# Antibody Fv variants against putative regulatory protein EII23_01380

The target is the bacterial putative regulatory protein EII23_01380.

Target sequence: MARERVINIGFGNFVLAGRIVGMVSSASLPMKRLREDARAAGRLIDATQGRKTRSILITDSNHVILSAIQPETLSQRFAQEESS

Starting Fv, numbered sequentially along each chain: VH: EVQLVQSGAEVKKPGSSVKVSCKASGGTFSDYSFSWVRQAPGQGLEWMGVIILFVDFTNYAQKFQGRVTITADESTSTAYMELSSLRSEDTAVYYCARRSKDEGMGLALAYWGQGTLVTVSS VL: NFMLTQPHSVSESPGKTVTISCTRSSGNIGRRYVQWYQQRPGSAPTTVIYDDSKRPSGVPDRFSGSIDSSSNSASLTISGLKTEDEADYYCQSFSLSKVSWVFGGGTKLTVL

A model of the two together, with the target as the first chain:
């Protein structure tokens, strides 16, 4: 099945679309604490290449993925993937 | 072994609120997400909302937006669901449910509490 | 959001095979995983299929799940039916845009 379709989240990084449970703007969260807690738990994946975090993706395995792609752009990518 | 133990049955009047508890045992409480699902007599399963503890995120089904509040207390390993402005159609069994703590069951609700009957009658 | 439509009831004789359908109203069912739950009277649901076709530990291999993209549907198939399989069955998928677990309406399976 096409469950393994990938979404580009910047800088050559991809996520499996079917494994994402949420996507939120970085402006909605206390980023310093979130980043520290996820790193300490071994659940942080930083895909920003040092650029400002714009979007936060939450996986069904409780991983936190940071992307520099705007949340509106990622939302459109996931919507196009789901409709195709 | 994971267990979810819910508070006991409640009888409520229309217009009041109910708060159902779900105590989790086993594993690290903050690693989990908890969903609340209800089932009216003779009816199907209806998802109400989720709390994802690791990222402190909550979301509710639109039908319950403004009436439901889902919270958690890490010190007691207990999740809560509060439903306000109760109506007779809110009579149902309320379940808490969560995903497996182990990898590999995706978004499946692998563990369910025993259910809490809430009866709303005048 | 989308809806998941199941037949209200199905029935079949012991030893036979039954298939319960789950049709998604909009969007492609193949993009998000489908789960199936069994609920016996008076009990909480239990997972019998996750990720379209996988069985949790302890679920017999006579339970199987599949996706049919052409009909935009998922199916739960139970072969070698036993009287203990008599239960309600729910499909469930996920809406990413609403961060929602979406359940089908449920199917009552009767084993005659």
């Amino acid at each position: 099945m096409a469950r393994e379709r990938v979404i580009n989240i910047g800088f050559g990084n991809f996520v499996l679309a079917g494994r994402i449970v949420g996507m939120v703007s970085s402006a909605s969260l206390p980023m310093k604490r979130l980043r520290e807690d996820a790193r300490a738990a071994g659940r942080l994946i930083d895909a920003t290449q040092g650029r400002k975090t714009r979007s936060i993706l939450i996986t069904d395995s409780n991983h936190v993925i940071l992307s520099a792609i705007q949340p509106e752009t990622l939302s459109q990518r996931f919507a196009q993937e789901e409709s195709s | 072994e994971v267990q979810l133990v819910q508070s006991g049955a409640e009888v409520k009047k229309p217009g009041s609120s109910v708060k159902v508890s779900c105590k989790a045992s086993g594993g690290t409480f903050s690693d989990y997400s908890f969903s609340w699902v209800r089932q009216a007599p003779g009816q199907g399963l209806e998802w109400m909302g989720v709390i994802i503890l690791f990222v402190d995120f909550t979301n509710y089904a639109q039908k319950f937006q403004g009436r439901v509040t889902i919270t958690a207390d890490e010190s007691t390993s207990t999740a809560y669901m509060e439903l306000s402005s109760l109506r007779s159609e809110d009579t149902a069994v309320y379940y808490c449910a969560r995903r497996s703590k182990d990898e590999g069951m995706g978004l499946a609700l692998a563990y369910w509490g025993q259910g809490t009957l809430v009866t709303v009658s005048s | 959001n989308f809806m998941l439509t199941q037949p209200h009831s199905v029935s079949e004789s012991p030893g036979k095979t039954v298939t319960i359908s789950c049709t998604r109203s909009s969007g492609n069912i193949g993009r998000r995983y489908v789960q199936w739950y069994q609920q016996r009277p008076g009990s909480a649901p239990t997972t019998v299929i996750y990720d379209d076709s996988k069985r949790p530990s302890g679920v017999p291999d006579r339970f199987s799940g599949s996706i049919d993209s052409s009909s935009n549907s998922a199916s739960l198939t139970i072969s070698g039916l036993k009287t203990e399989d008599e239960a309600d069955y729910y499909c469930q998928s996920f809406s990413l845009s609403k961060v929602s677990w979406v359940f089908g309406g449920g199917t009552k399976l009767t084993v005659l």

Every structure and effect here is a computed prediction, with no lab measurement behind it.

## Light-chain D52W

Consider light-chain D52W: it is predicted to hurt binding badly. In the starting design, this CDR-L2 aspartate forms a salt bridge with target R3. The mutant has no reliable bound pose, but loss of the charge and added bulk are plausible causes. The starting design remains the incumbent.

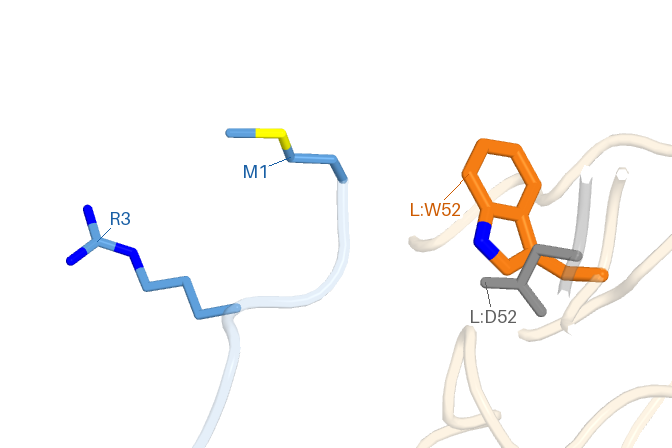
Light-chain D52W near target M1 and R3, with the old side chain gray, the new one orange and target residues blue. Here and below, any dashes link polar atoms that lie close in one sampled model; the description keeps to bonds found in a majority of the models.

## Light-chain R32F

Bearing light-chain R32F, the binder is expected to bind far less strongly. The CDR-L1 arginine pairs with target E81, and its backbone hydrogen-bonds to target R3. Phenylalanine cannot make the salt bridge, which may be why the mutant cannot be placed with confidence.

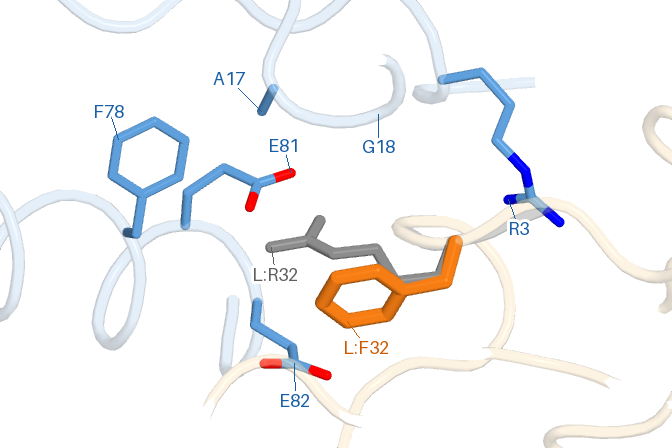
Light-chain R32F laid onto the earlier design's pose, with target R3, F78, E81 and E82.

## Light-chain D52F

Light-chain D52F vs. the incumbent in predicted binding: a large advantage to the incumbent. As with tryptophan, no trustworthy pose emerges. Both aromatics remove the charge partner of target R3, suggesting that a small acid suits this position better than a ring.

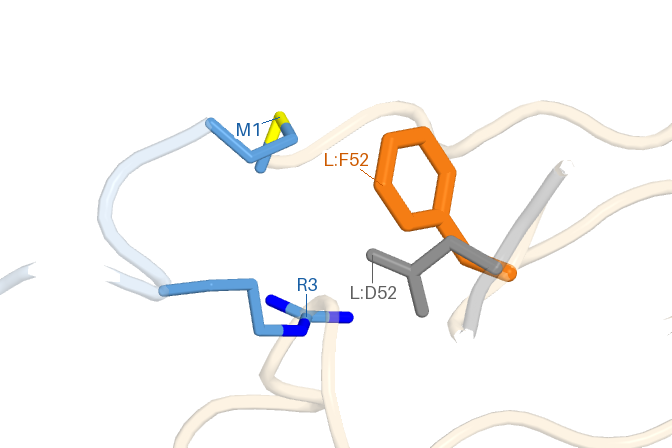
Light-chain D52F laid onto the earlier design's pose, with target M1 and R3.

## Light-chain F94K

Light-chain F94K, predicted outcome: likely tighter than the incumbent. The CDR-L3 phenylalanine only rests against target V21, whereas lysine keeps that contact and hydrogen-bonds to the V21 backbone. A flexible stem with a charged tip seems to suit this spot, although heavy-chain F54 loses contact with target A41 and R43. The mutation is carried forward.

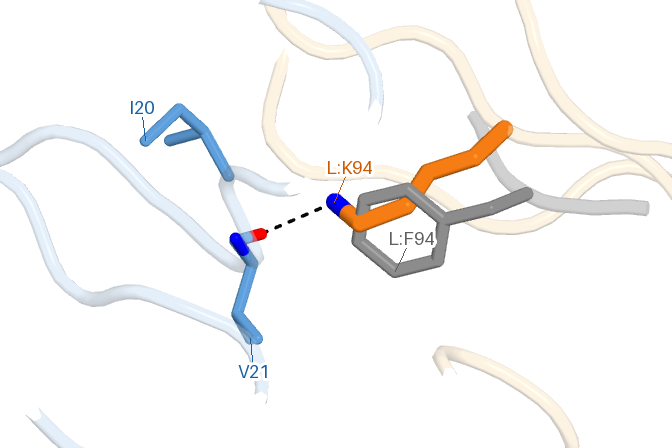
Light-chain F94K with target I20 and V21.

## Light-chain R31K

Binding is evaluated for light-chain R31K, which weakens it in the model. Lysine still lies against target R5, E81 and E82, but lacks the CDR-L1 arginine's salt bridge to E81 and hydrogen bond to the target's S84 backbone. Positive charge alone appears insufficient without arginine's reach and multiple donors.

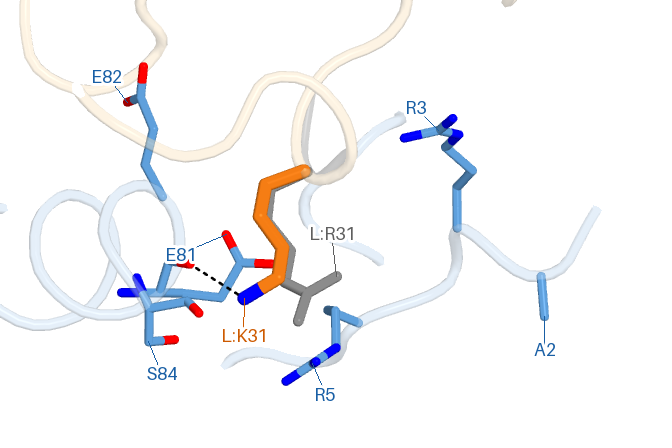
Light-chain R31K with target R5, E81, E82 and S84.

## Heavy-chain K101V

Computed for heavy-chain K101V: tighter binding to the target. This CDR-H3 lysine has no consistent target contact, while valine settles against target S61 and N62. A compact, branched side chain probably supplies packing that the mobile lysine does not. The mutation joins light-chain F94K in the incumbent.

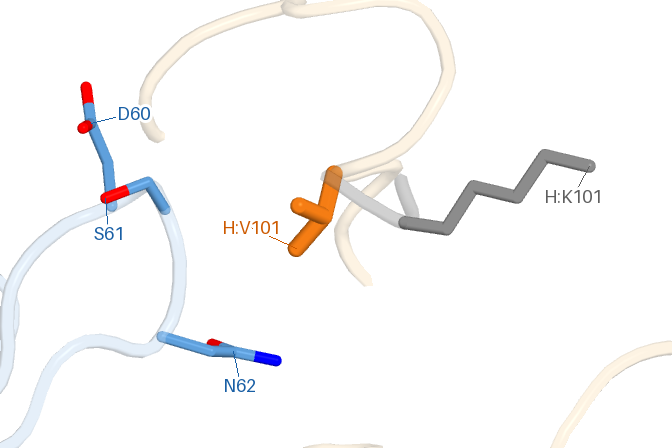
Heavy-chain K101V with target D60, S61 and N62.

## Heavy-chain Y32N

Consider heavy-chain Y32N: it is predicted to help binding. The CDR-H1 tyrosine makes no persistent contact, and asparagine only grazes target N62. Elsewhere, light-chain Y33 loses a hydrogen bond to target E4. The contacts do not explain the gain. This mutant becomes the incumbent.

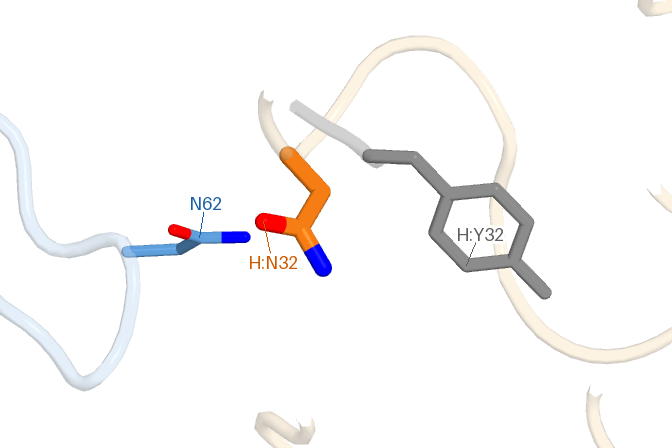
Heavy-chain Y32N with target N62.

## Light-chain K94V

Bearing light-chain K94V, the binder is expected to bind less strongly. Valine gives up both the packing and the backbone hydrogen bond at target V21, and only brushes target E82. It is probably too short to replace lysine, and its side chain has no donor.

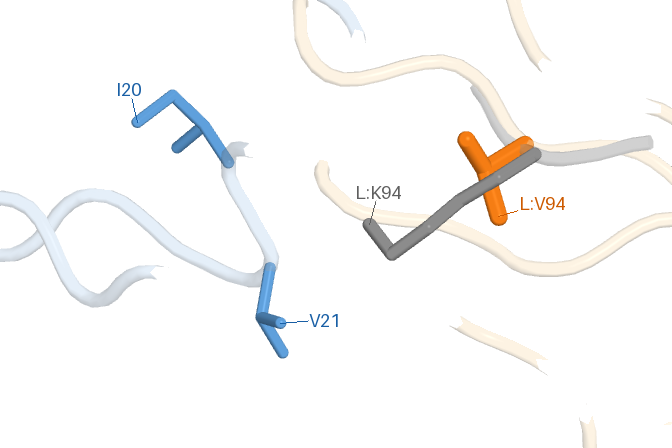
Light-chain K94V with target I20 and V21.

## Light-chain L96E

Light-chain L96E vs. the incumbent in predicted binding: advantage to the incumbent. The CDR-L3 leucine covers target I20, G22 and F78. Glutamate keeps I20 and F78, but likely pays to bury a charge on this nonpolar patch. Heavy-chain F54 also shifts off target L34, D37 and A38.

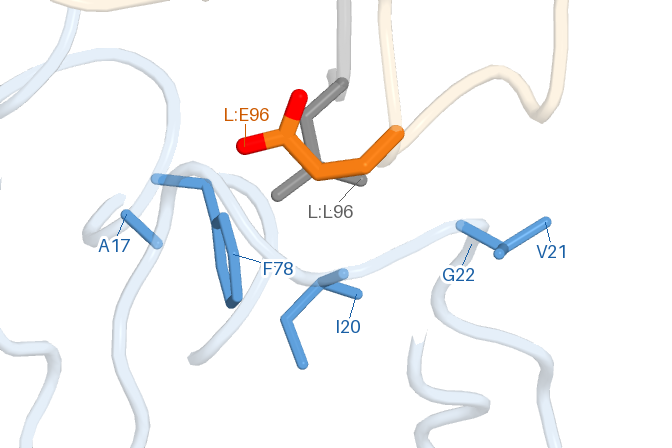
Light-chain L96E with target I20, G22 and F78.

## Light-chain R31W

Light-chain R31W, predicted outcome: likely much looser than the incumbent. Tryptophan touches only target E81, losing arginine's packing against target R5 and E82 and its hydrogen bonds to the E81 and S84 backbones. The salt bridge from light-chain R24 to target E82 also goes. Together with the lysine mutant, this suggests a specific need for arginine.

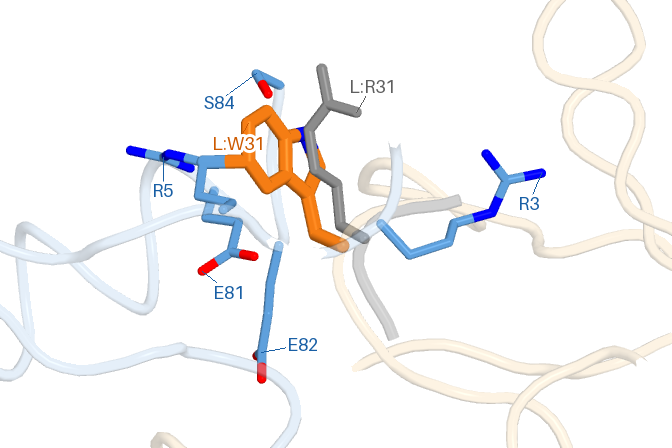
Light-chain R31W with target R5, E81, E82 and S84.

## Light-chain K94Y

Binding is evaluated for light-chain K94Y, which weakens it in the model. Like lysine, tyrosine contacts target V21 and hydrogen-bonds to its backbone, so that bond alone cannot explain lysine's advantage. Charge or flexibility may matter, as may the contacts that heavy-chain V55 loses with target V24 and I56.

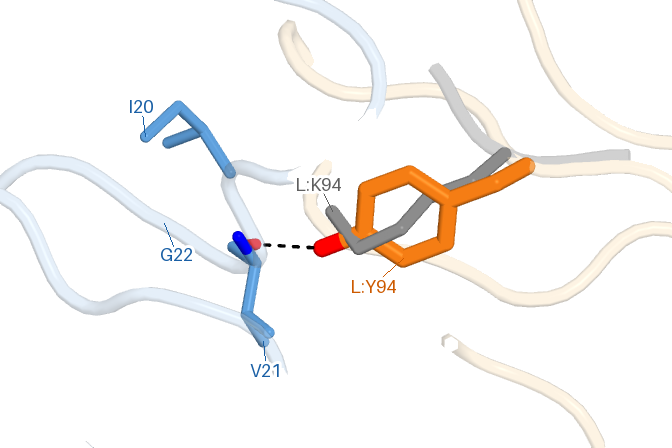
Light-chain K94Y with target I20, V21 and G22.

## Heavy-chain D31Y

Computed for heavy-chain D31Y: essentially unaltered binding. The CDR-H1 aspartate makes a salt bridge with target R43 and a backbone hydrogen bond to target N62. Tyrosine instead lies against target A41, R43 and N62 and hydrogen-bonds to the D37 backbone. The trade appears even, and the incumbent keeps aspartate.

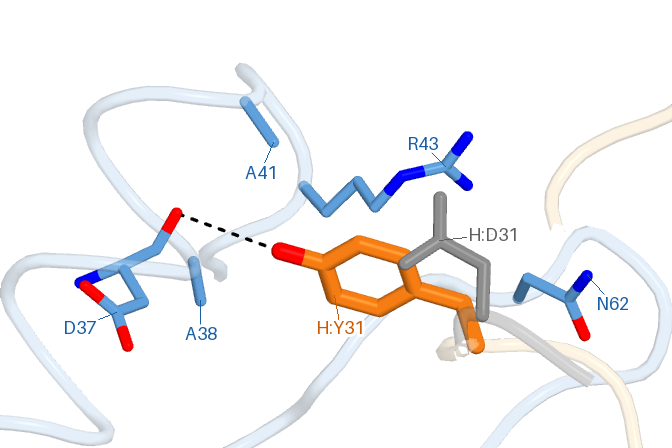
Heavy-chain D31Y with target D37, A41, R43 and N62.

## Heavy-chain R99Y

Consider heavy-chain R99Y: it is predicted to hurt binding. Tyrosine preserves the CDR-H3 arginine's contact with target V21 and hydrogen bond to target N62. At target D60, however, simple packing replaces a hydrogen bond to the backbone. That loss may be responsible, along with shifted contacts at heavy-chain F54 and V55.

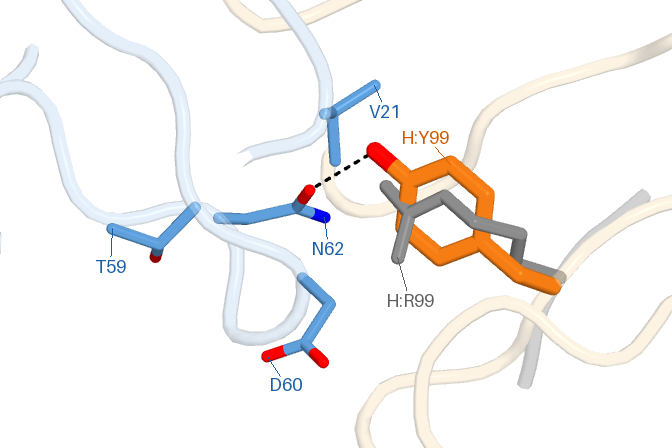
Heavy-chain R99Y with target V21, D60 and N62.

## Light-chain D51E

Bearing light-chain D51E, the binder is expected to bind less strongly. Either acid at this CDR-L2 position pairs with target R19, but the longer glutamate also comes close to target D60. Repulsion between the two negative charges is the likely cost.

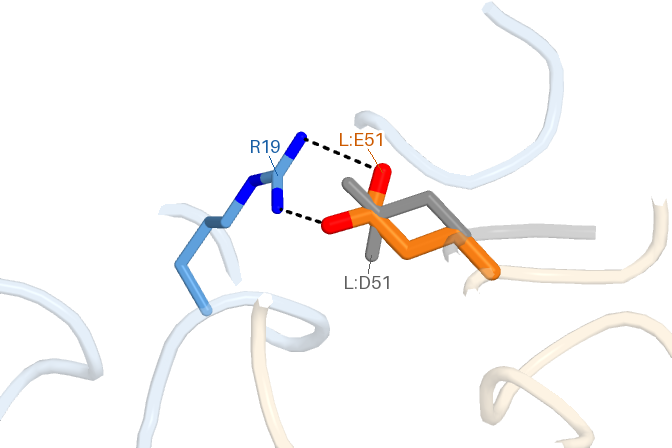
Light-chain D51E with target R19.

## Light-chain N28S

Light-chain N28S vs. the incumbent in predicted binding: a large advantage to the incumbent. The CDR-L1 asparagine bonds backbone to backbone with target E82, rests against target S84 and hydrogen-bonds to its backbone. Serine hardly reaches S84, and light-chain R31 and R32 lose contacts too. Asparagine may help position the whole loop.

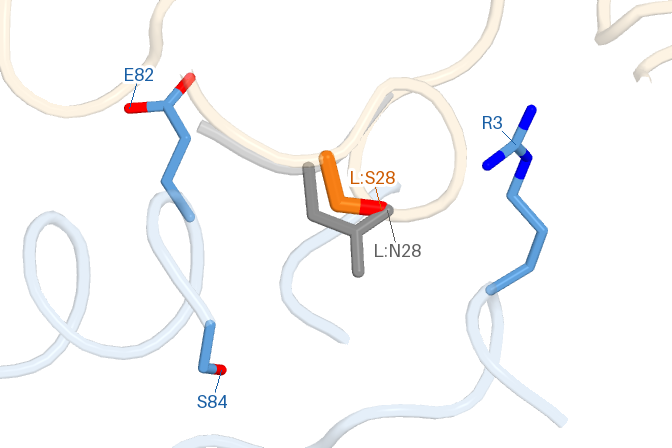
Light-chain N28S with target R3, E82 and S84.

## Heavy-chain I52Y

Heavy-chain I52Y, predicted outcome: likely much looser than the incumbent. The CDR-H2 isoleucine only skims target V21, G22 and I58. Tyrosine presses against V21 and I58 and hydrogen-bonds to the V21 backbone, but heavy-chain F54 leaves target L34, and heavy-chain V55 leaves target V24 and I56. The larger ring may displace its own loop.

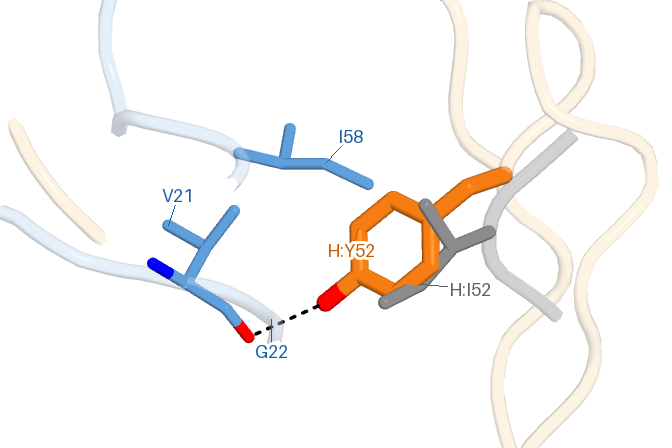
Heavy-chain I52Y with target V21, G22 and I58.

## Heavy-chain L107N

Binding is evaluated for heavy-chain L107N, which weakens it sharply in the model. The CDR-H3 leucine sits against target V21 and D60, where asparagine makes only glancing contact. Light-chain K94 also loses its hydrogen bond to target V21. Nonpolar bulk here seems to support contacts from both chains.

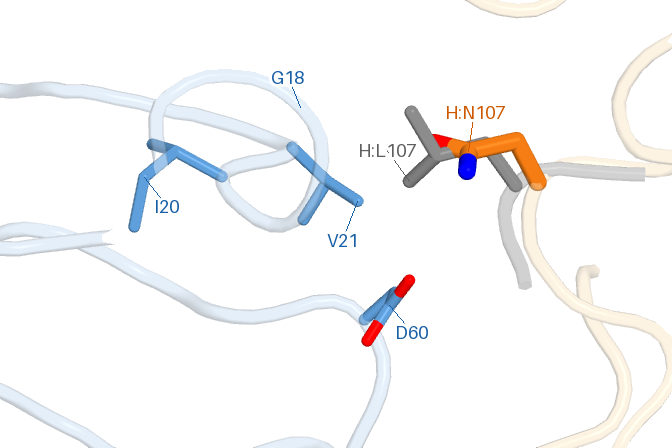
Heavy-chain L107N with target G18, V21 and D60.

## Heavy-chain G106H

Computed for heavy-chain G106H: far weaker binding to the target. This CDR-H3 glycine lies just within reach of target R19 and D60. The mutant yields no dependable pose, so the cause is uncertain. Histidine may not fit, or the loop may need glycine's backbone freedom.

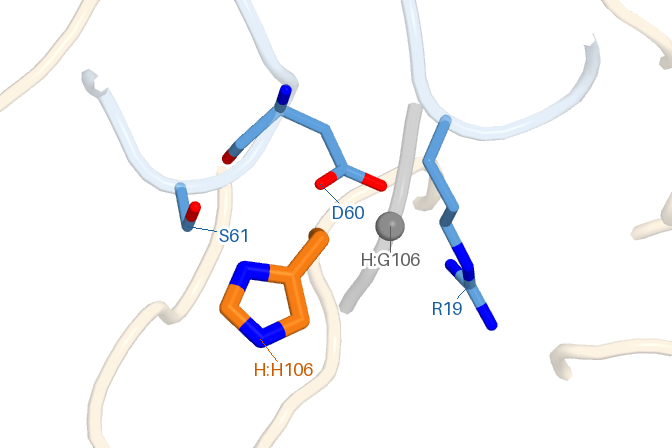
Heavy-chain G106H with target R19, D60 and S61.

## Light-chain F94K + heavy-chain K101V + heavy-chain Y32N

The best design overall carries these three mutations. It is predicted to bind far better than the starting design, with moderate confidence in the modelled interface.

Final sequence: VH: EVQLVQSGAEVKKPGSSVKVSCKASGGTFSDNSFSWVRQAPGQGLEWMGVIILFVDFTNYAQKFQGRVTITADESTSTAYMELSSLRSEDTAVYYCARRSVDEGMGLALAYWGQGTLVTVSS VL: NFMLTQPHSVSESPGKTVTISCTRSSGNIGRRYVQWYQQRPGSAPTTVIYDDSKRPSGVPDRFSGSIDSSSNSASLTISGLKTEDEADYYCQSKSLSKVSWVFGGGTKLTVL

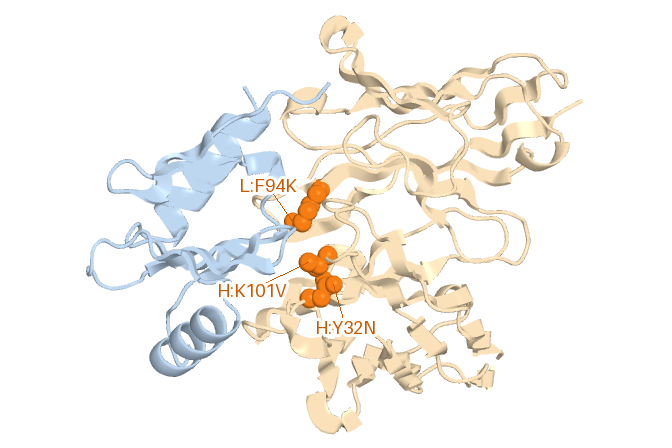
The whole final complex, with the target pale blue, the binder pale orange and the side chains that differ from the start as orange spheres.

## What this target wants from a binder

Around target I20, V21 and G22, the predictions favor nonpolar packing from light-chain L96 and heavy-chain L107. Light-chain position 94 reaches the same stretch, and lysine is preferred there over phenylalanine, valine or tyrosine. At the target's loop from D60 to N62, they favor hydrogen bonds from heavy-chain R99, compact packing from heavy-chain V101 and, for unclear reasons, asparagine at heavy-chain position 32. Heavy-chain position 31 accepts aspartate or tyrosine. Heavy-chain F54, V55 and F57 add hydrophobic contacts, though no mutant tests them.

At the target's acidic C-terminal end, the predictions favor the polar network of light-chain N28, R31 and R32. Short acids are preferred at light-chain D51, facing target R19, and at light-chain D52, although its salt bridge to target R3 is absent from the final model.

The predictions disfavor aromatics in place of the light chain's charged contacts, polar replacements for the two leucines, and extra bulk at heavy-chain I52 or G106. Even conservative swaps such as light-chain R31K and D51E lower predicted binding, so side-chain length and shape appear to matter alongside charge.